Nanobody edits against an SseB N-terminal domain-containing protein

A phenylalanine in a target loop, ringed by side chains from all three CDRs of the starting nanobody, was the most distinctive residue of the site. The target was an SseB protein N-terminal domain-containing protein from Brevibacillus centrosporus, possibly a single domain of it. All structures and outcomes here are computed predictions, and none was checked by experiment.

Target sequence: MVNENRLSQVEPDFPHPDTEGEPFYALVEVLNGNPTGFMESHTHNGKAIPVLFVFKDLAEKTKEARGQRYSNYYPAGVKRIWLEEHLLQTVDEFLLVMAGDGNKGAFIIVQSQYALDVIKSRS

Starting nanobody (VHH): QVQLQQSGGGLVQAGGSLRLSCAASGRTSSIFAMGWFRQAPGKEREFVGGIVWFSGYATYADSVRGRFTISRDDAKATVYLQMNSLKPEDTAVYYCATSSSFGARPTVETFDIWGQGTQVTVSS

Here is the predicted structure of the unmutated complex.
Amino acid sequence: MVNENRLSQVEPDFPHPDTEGEPFYALVEVLNGNPTGFMESHTHNGKAIPVLFVFKDLAEKTKEARGQRYSNYYPAGVKRIWLEEHLLQTVDEFLLVMAGDGNKGAFIIVQSQYALDVIKSRS
Amino acid sequence: QVQLQQSGGGLVQAGGSLRLSCAASGRTSSIFAMGWFRQAPGKEREFVGGIVWFSGYATYADSVRGRFTISRDDAKATVYLQMNSLKPEDTAVYYCATSSSFGARPTVETFDIWGQGTQVTVSS
């Protein structure tokens, strides 16, 4: 019998709990050692946008604040290559958490094109 | 813009099988997830199952887990819903839908492009 989820693989560069974030972290669902593709998101203008964190401990505090619903969610490093070549090409904007305790904090909504422009100017 | 073309459906006896198809066209790079919803007469539209496009991870409502399977054909930008061991309570209009809400779990609210629906009728 074929396992229907046998072909369910997250792309190699998708954020993973075993990697450190450079430049950011995400809070991602992991089941049986594999990220599912689901991650912390924020509703902005009727559409969910991904949430990224400047530091790992911000993602950890957010997980703690969410409680049982996020028992399978973990902080995961976002690599620069995945950010540039996948996320920023796919979404128009994301929410970046700069500080806080998981319930309240400082964040900004970043336009993907602006982030791409900043990354190019620093290389 | 994404456009959806549904096909499949029809009448089947309890215990039988059907396969539904949903082909996406247009700006498919914006798709995070594709999924299936259903609405029985007098009931609210409910999630049946969905697949995260780039990972292939599939999730299912408890009422269909083990009986329904979602698969995809990357070359055709198409998802399929294989429905086995059908029951009269599976009778409904089935809708294919896509979500551009990156990372978000499938709900009626997170899906923004909808197919027109197809009737599935399971006779006892």
């Amino acid at each position: 019998m074929v396992n229907e989820n046998r072909l369910s693989q997250v792309e190699p560069d998708f954020p993973h709990p075993d990697t450190e974030g450079e430049p950011f972290y995400a809070l991602v669902e992991v089941l049986n050692g594999n990220p599912t593709g689901f991650m912390e998101s924020h509703t902005h203008n009727g559409k969910a946008i991904p949430v990224l964190f400047v530091f790992k401990d911000l993602a950890e505090k957010t997980k703690e604040a969410r409680g049982q619903r996020y028992s399978n969610y973990y902080p995961a490093g976002v690599k620069r290559i995945w950010l540039e070549e996948h996320l920023l090409q796919t979404v128009d904007e994301f929410l970046l958490v700069m500080a806080g305790d998981g319930n309240k904090g400082a964040f900004i909504i970043v336009q993907s094109q602006y982030a791409l422009d900043v990354i190019k100017s620093r290389s | 813009q994404v456009q959806l073309q549904q096909s499949g459906g029809g009448l089947v006896q309890a215990g039988g099988s059907l396969r539904l198809s949903c082909a996406a066209s247009g700006r498919t790079s914006s798709i995070f997830a594709m999924g299936w919803f259903r609405q029985a007469p007098g009931k609210e539209r409910e999630f049946v199952g969905g697949i995260v496009w780039f990972s292939g991870y599939a999730t299912y409502a408890d009422s269909v887990r083990g009986r329904f399977t979602i698969s995809r054909d990357d070359a055709k930008a198409t998802v399929y819903l294989q429905m086995n061991s059908l029951k009269p309570e599976d009778t409904a209009v089935y809708y294919c839908a896509t979500s551009s809400s990156f990372g978000a779990r499938p709900t009626v609210e997170t899906f923004d492009i909808w197919g027109q629906g197809t009737q599935v009728t399971v006779s006892s």

Numbering is sequential along each chain and follows no antibody scheme. That phenylalanine, target F38, lay against binder F32, V52, Y57, R105 and P106. Nearby, binder F102 occupied a largely hydrophobic pocket formed by target M39, P50, W82, L87, T90 and V91. Every edit was made in the nanobody, and each variant was compared with the template, the best design up to that point.

Variant 1. G56L in CDR2 and G103Y in CDR3 were predicted to weaken binding greatly. G56 had only grazed target S8 and Q9, while G103 had formed a backbone-to-backbone hydrogen bond with target M39. The variant had no reliable binding mode and was dropped. Such close backbone pairing may leave little room for a ring, although either lost glycine could have restricted its loop.

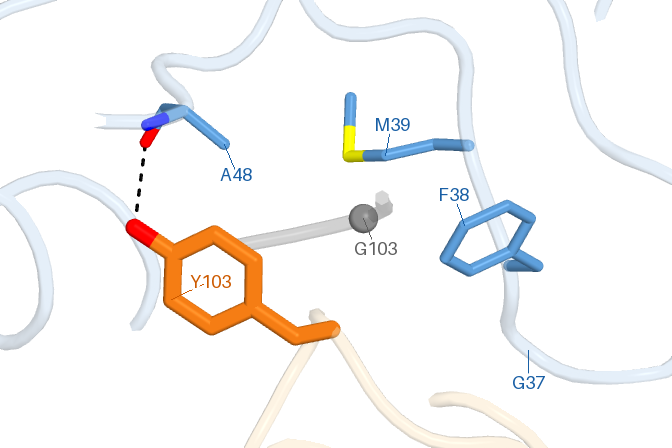
G103Y near target F38, M39 and A48, with the old side chain in gray, the new one in orange and target residues in blue. Throughout, dashed lines are the polar contacts of just the one model drawn; the description keeps to bonds found in a majority of the models.

Variant 2. F54Y in CDR2, combined with R105V in CDR3, was expected to hurt badly. In the template, F54 rested on target E11 and F14, and R105 formed a salt bridge with target E29 while lying against F38. Valine has neither the charge nor the reach for that double role, which may explain why no credible complex emerged. The template was retained.

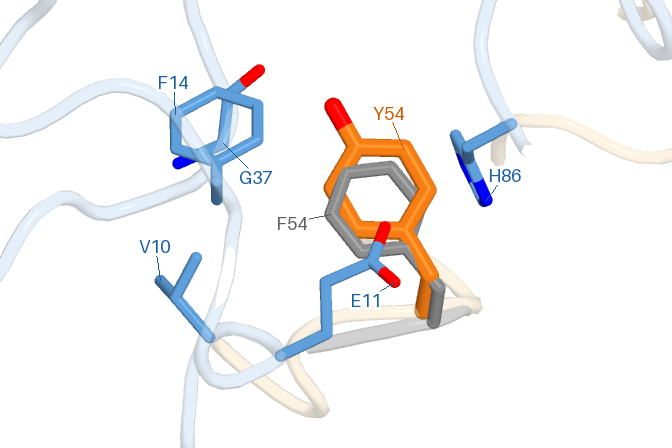
F54Y with target E11, F14 and H86.

Variant 3. The CDR2 edits V52R and S55V gave a large predicted loss of binding and were discarded. V52 had contacted target F38, and S55 had hydrogen-bonded to the backbone of target T36. The variant could not be placed with confidence. Arginine may have crowded the ring, and valine lacks the hydroxyl for the hydrogen bond.

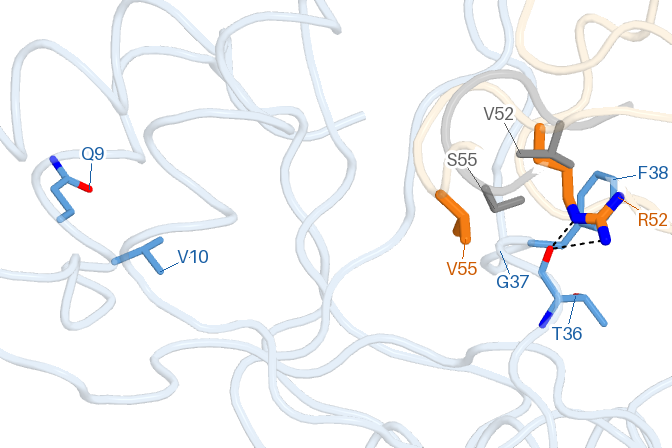
V52R and S55V beside target T36, G37 and F38.

Variant 4. Pairing S55T in CDR2 with R105D in CDR3 was predicted to weaken binding severely. Threonine preserved the hydroxyl that S55 offered to the target T36 backbone, whereas aspartate put a negative charge where R105 had paired with target E29. Charge repulsion was therefore the likelier cause, though no dependable pose was available to confirm it. Neither edit was carried forward.

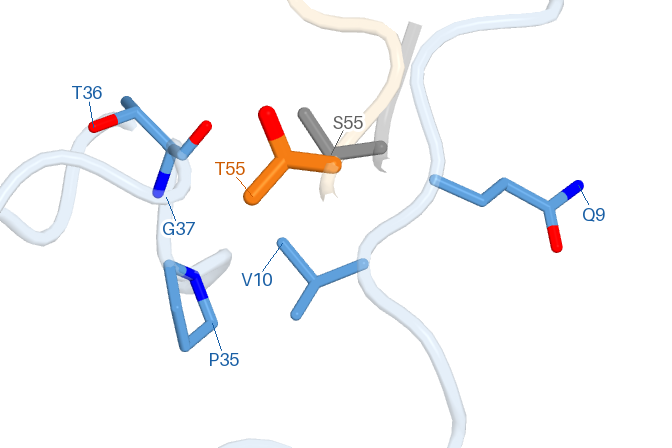
S55T next to target P35, T36 and G37.

Variant 5. Y57R in CDR2 and S101N in CDR3 were expected to hurt considerably, so the template stood. The Y57 ring had covered target L31, T36 and F38, and S101 had sat against target A48, hydrogen-bonding to its backbone. The new complex was too uncertain to interpret. Arginine may have suited the nonpolar patch poorly, and asparagine may have been too long for the close backbone contact.

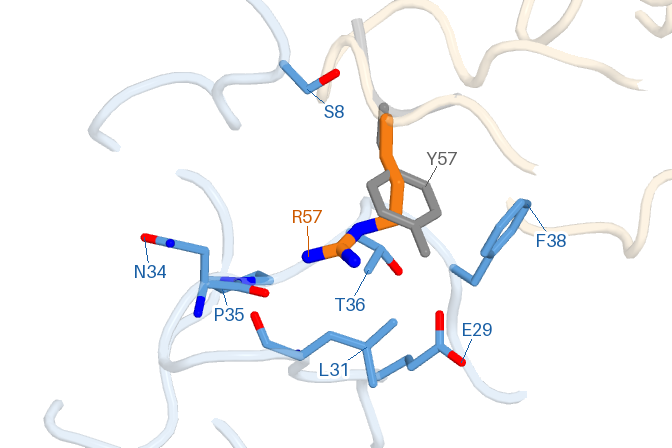
Y57R with target L31, T36 and F38.

Variant 6. With G56L in CDR2 and F102K in CDR3, predicted binding was far weaker. Lysine replaced the ring that had filled the pocket around target M39, P50 and L87, and no convincing pose remained. Burying a charge among nonpolar groups is usually costly, but G56L had also been present in variant 1 and could have contributed. Both edits were set aside.

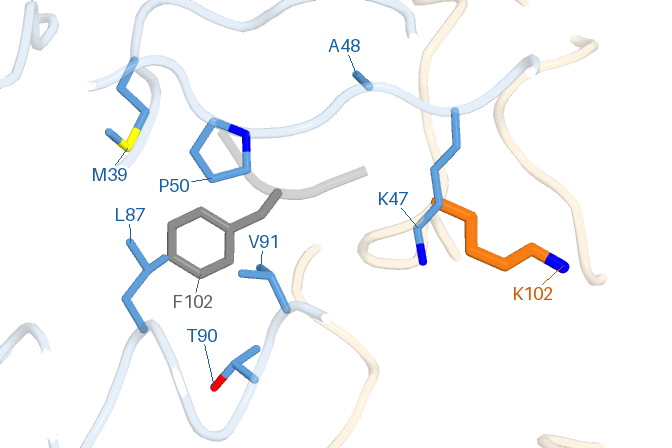
F102K among target M39, P50, L87, T90 and V91.

Variant 7. G56T in CDR2 together with S101R in CDR3 was predicted to weaken binding sharply. Neither new residue held a steady contact, so the S101 hydrogen bond to target A48 was gone. The nanobody shifted: its F54 reached target W82, but Y57 left target L31 and F38, and F102 lost W82. Arginine may have been too large for the serine's place. The template was unchanged.

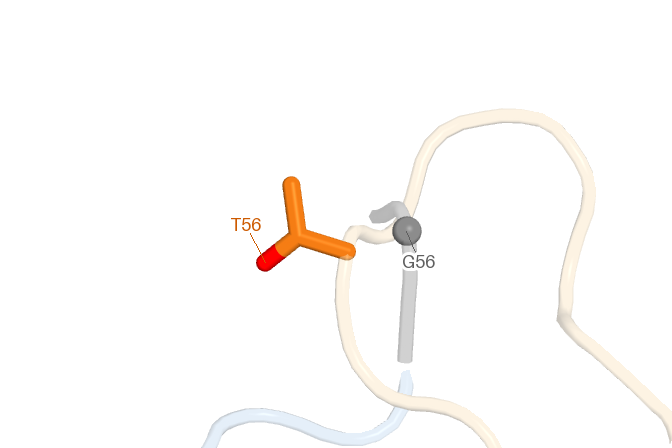
G56T, with no target residue close enough to be drawn.

Variant 8. S29N in CDR1 and S55R in CDR2 were expected to hurt. N29 lay against target Q89, where serine had only brushed T90. R55 gave up the hydrogen bond to target T36 and merely skimmed P35, G37 and K79. In the shifted pose, binder F54 gained target W82 and F102 gained I49, while F32 lost G37 and Y57 lost L31 and F38. The new contacts apparently did not repay the looser hold on the F38 loop, and the variant was dropped.

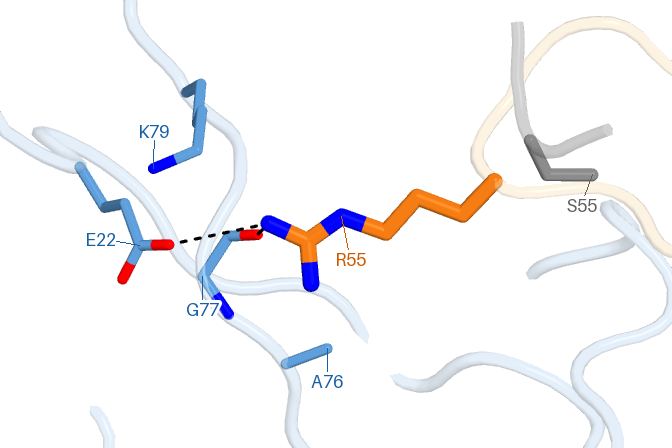
S55R with target E22, A76, G77 and K79.

Variant 9. A large predicted weakening of binding followed F32L in CDR1 and S101Y in CDR3. F32 had lain over target G37 and F38, a surface that leucine would probably cover less fully. Tyrosine, like asparagine and arginine before it, enlarged a position that sat directly against target A48. With no trustworthy pose, the two effects could not be separated, and neither edit was kept.

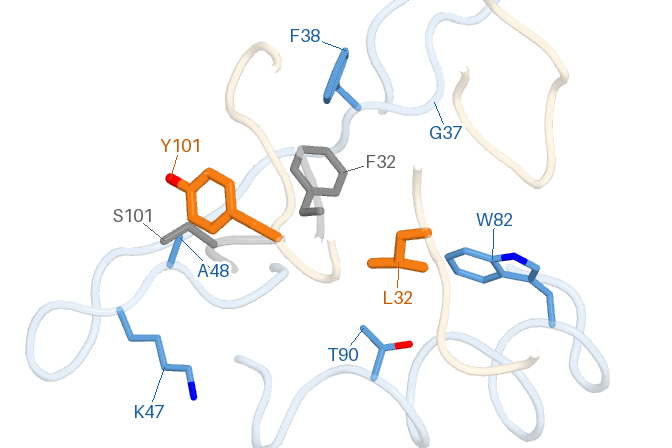
F32L and S101Y near target G37, F38, K47 and A48.

Variant 10. The adjacent CDR3 edits S101D and F102L were expected to hurt greatly. No well-defined complex was obtained, and the template stayed. Aspartate cannot ordinarily donate a hydrogen bond, as S101 may have done to the target A48 backbone. Leucine kept position 102 hydrophobic but may have underfilled the pocket.

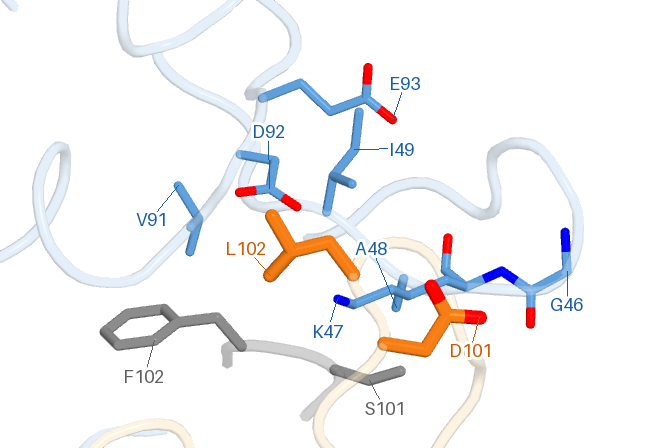
S101D and F102L with target K47, A48, I49 and V91.

Variant 11. S29L in CDR1 and S100T in CDR3 left predicted binding about the same. L29 formed a hydrogen bond through its backbone to target T90, which S29 had scarcely reached, and T100 kept the serine's hydrogen bond to target K47. Both positions seemed to tolerate these changes, but with no clear gain the edits were not adopted.

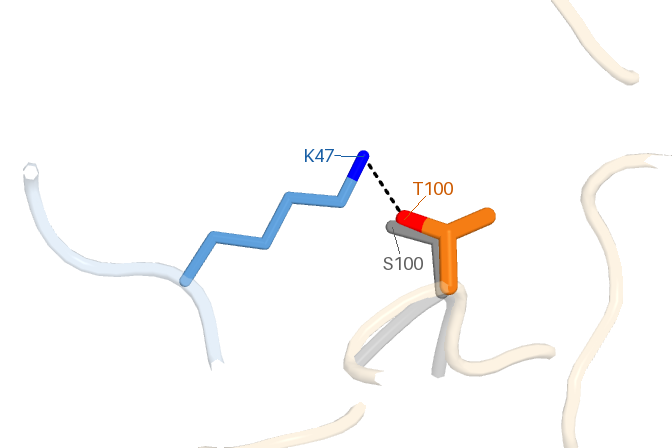
S100T beside target K47.

Variant 12. The neighboring CDR2 edits F54Y and S55T were predicted to strengthen binding. The ring at position 54 moved from target E11 and F14 to the helical residues W82 and H86. T55 kept the hydrogen bond to the target T36 backbone and added packing against that residue, plausibly through its extra methyl group. The gain could not be assigned to one edit, but it suggested that the loss of R105 had driven the outcomes of variants 2 and 4. This variant became the template.

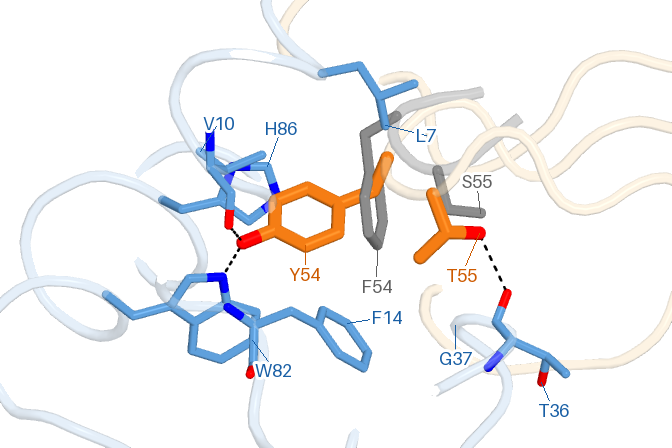
F54Y and S55T with target F14, T36, W82 and H86.

Variant 13. W53L and Y57T, both in CDR2, were expected to hurt substantially and were discarded. W53 had made no lasting target contact, whereas Y57 had spanned target L31, T36 and F38. Threonine was probably too short to cover that patch, although W53 might have supported the loop's shape. The variant found no reliable pose.

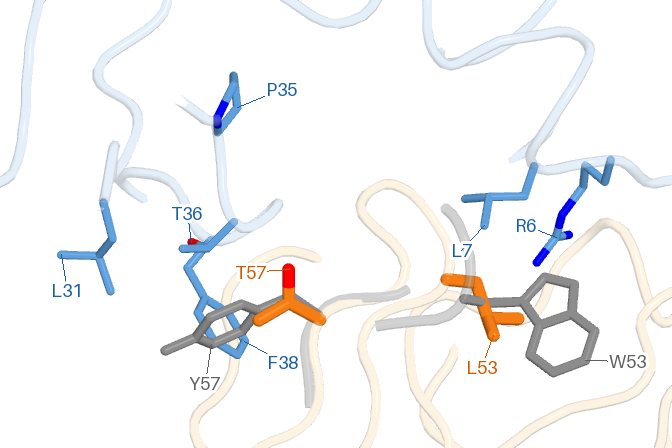
W53L and Y57T, shown with target L31, T36 and F38.

Variant 14. S100R and F102Y in CDR3 were predicted to strengthen binding greatly. Y102 kept the pocket contacts and the backbone hydrogen bond to target A48 that F102 made in the template, and it also packed against and hydrogen-bonded to target H86. Binder Y54 gained a hydrogen bond to the backbone of target P12. R100 lost the serine's bond to target K47 and only grazed K47 and A48. Tyrosine thus seemed the likelier source of the gain, filling the pocket while reaching a polar partner, but it was not tested alone. Both edits entered the template.

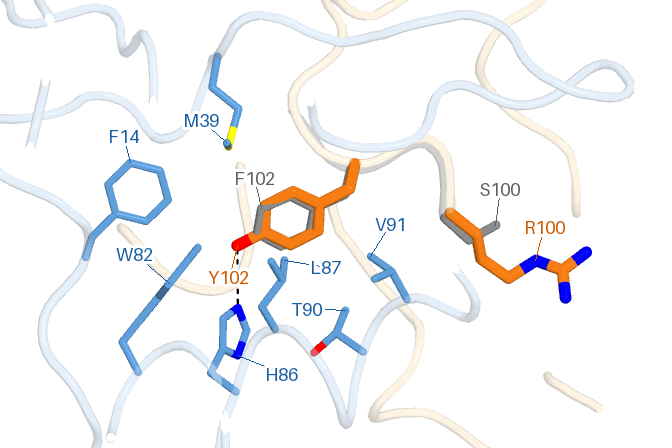
S100R and F102Y with target M39, W82, H86, L87 and T90.

Variant 15. Y57L in CDR2 with R105K in CDR3 was expected to hurt markedly. K105 preserved both the salt bridge to target E29 and the contact with F38. L57 retained only target T36, losing L31 and F38, and binder Y54 lost its hydrogen bond to target P12. The contacts pointed mainly to the missing ring at position 57, without showing that lysine was harmless. The template was retained.

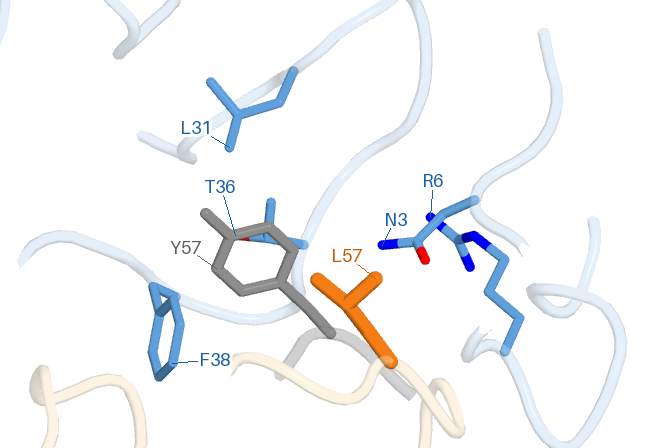
Y57L near target L31, T36 and F38.

Variant 16. Y54G in CDR2 and A104L in CDR3 were predicted to weaken binding by a wide margin. Glycine made no stable contact where tyrosine had bonded to target P12 and nestled among P12, F14, W82 and H86. L104 pressed against target S41 and A48, which alanine had only brushed, but binder S101 lost its hydrogen bond to A48. One edit removed a well-placed ring and the other may have crowded CDR3; neither was kept.

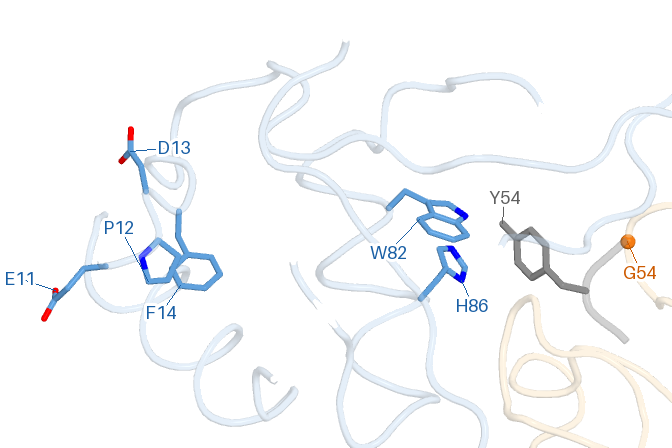
Y54G with target P12, F14, W82 and H86.

Variant 17. Y54F in CDR2 and P106S in CDR3 were expected to hurt severely, and the template stood. Phenylalanine lacked the hydroxyl that had presumably bonded to target P12, and serine replaced a proline that lay against target F38. No credible pose resulted. Because the starting design had accommodated F54, the loss of proline's packing and rigidity may have mattered more.

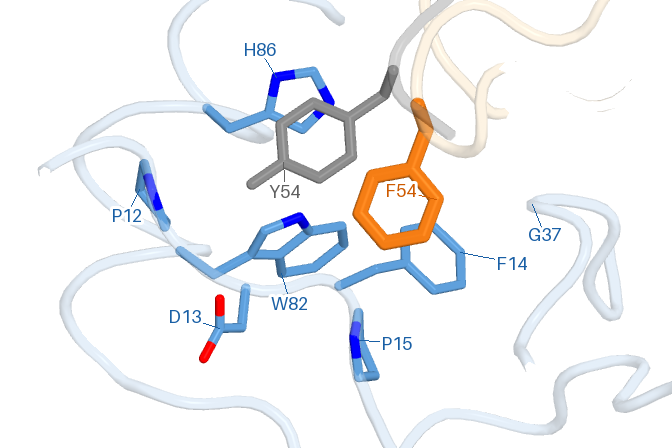
Y54F among target P12, F14, W82 and H86.

Variant 18. Y54I in CDR2 combined with Y102S in CDR3 was predicted to weaken binding drastically. The edits removed both rings that had contacted target W82 and H86, and the nanobody could no longer be placed reliably. Serine would have left the pocket mostly empty, and isoleucine could not supply the side-chain hydrogen bond to target P12. The variant was dropped.

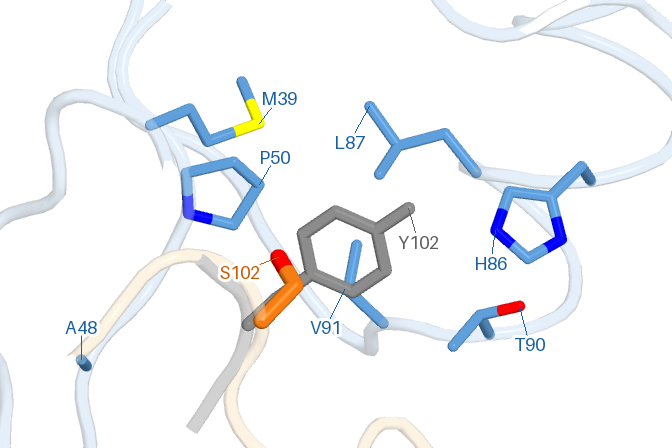
Y102S with target M39, P50, H86, L87, T90 and V91.

The best design overall was variant 14, which carried F54Y, S55T, S100R and F102Y and was predicted to bind far more strongly than the starting nanobody. Its confidently modelled interface also included a salt bridge from binder R27 to target D92 and contact between binder T59 and target F38.

Final sequence: QVQLQQSGGGLVQAGGSLRLSCAASGRTSSIFAMGWFRQAPGKEREFVGGIVWYTGYATYADSVRGRFTISRDDAKATVYLQMNSLKPEDTAVYYCATSRSYGARPTVETFDIWGQGTQVTVSS

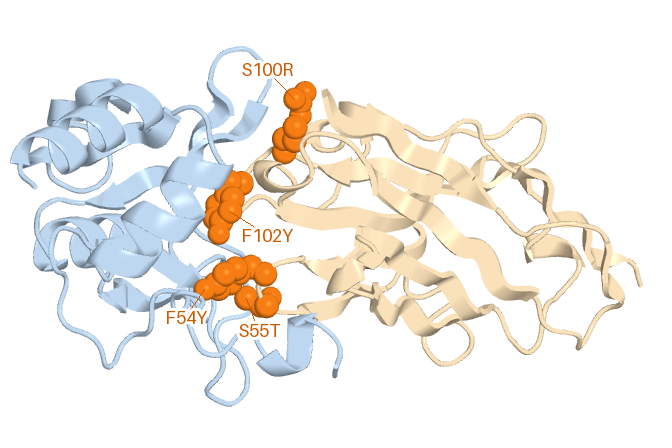
The whole final complex, with the target in pale blue, the binder in pale orange and side chains that differ from the start as orange spheres.

Because edits came in pairs, the preferences of single positions remain inferences. The predictions favored aromatic side chains at three binder positions: Y102 in the hydrophobic pocket, with a hydrogen bond to target H86; Y54 among target F14, W82 and H86, with a hydrogen bond to P12; and Y57 across target L31, T36 and F38. They also favored keeping F32, V52 and P106 around target F38, and a long, positive side chain, arginine in the best design, at position 105 facing target E29.

Where the binder met the target's backbone, the predictions favored small residues: threonine or serine at 55 for target T36, serine at 101 for A48, and glycine at 103 for M39. Positions 29 and 100 appeared more permissive. The changes to avoid, on this computed evidence, were replacing the key rings with aliphatic, small or charged side chains, removing the positive charge at 105, and adding bulk at the close backbone contacts or at G56 and A104.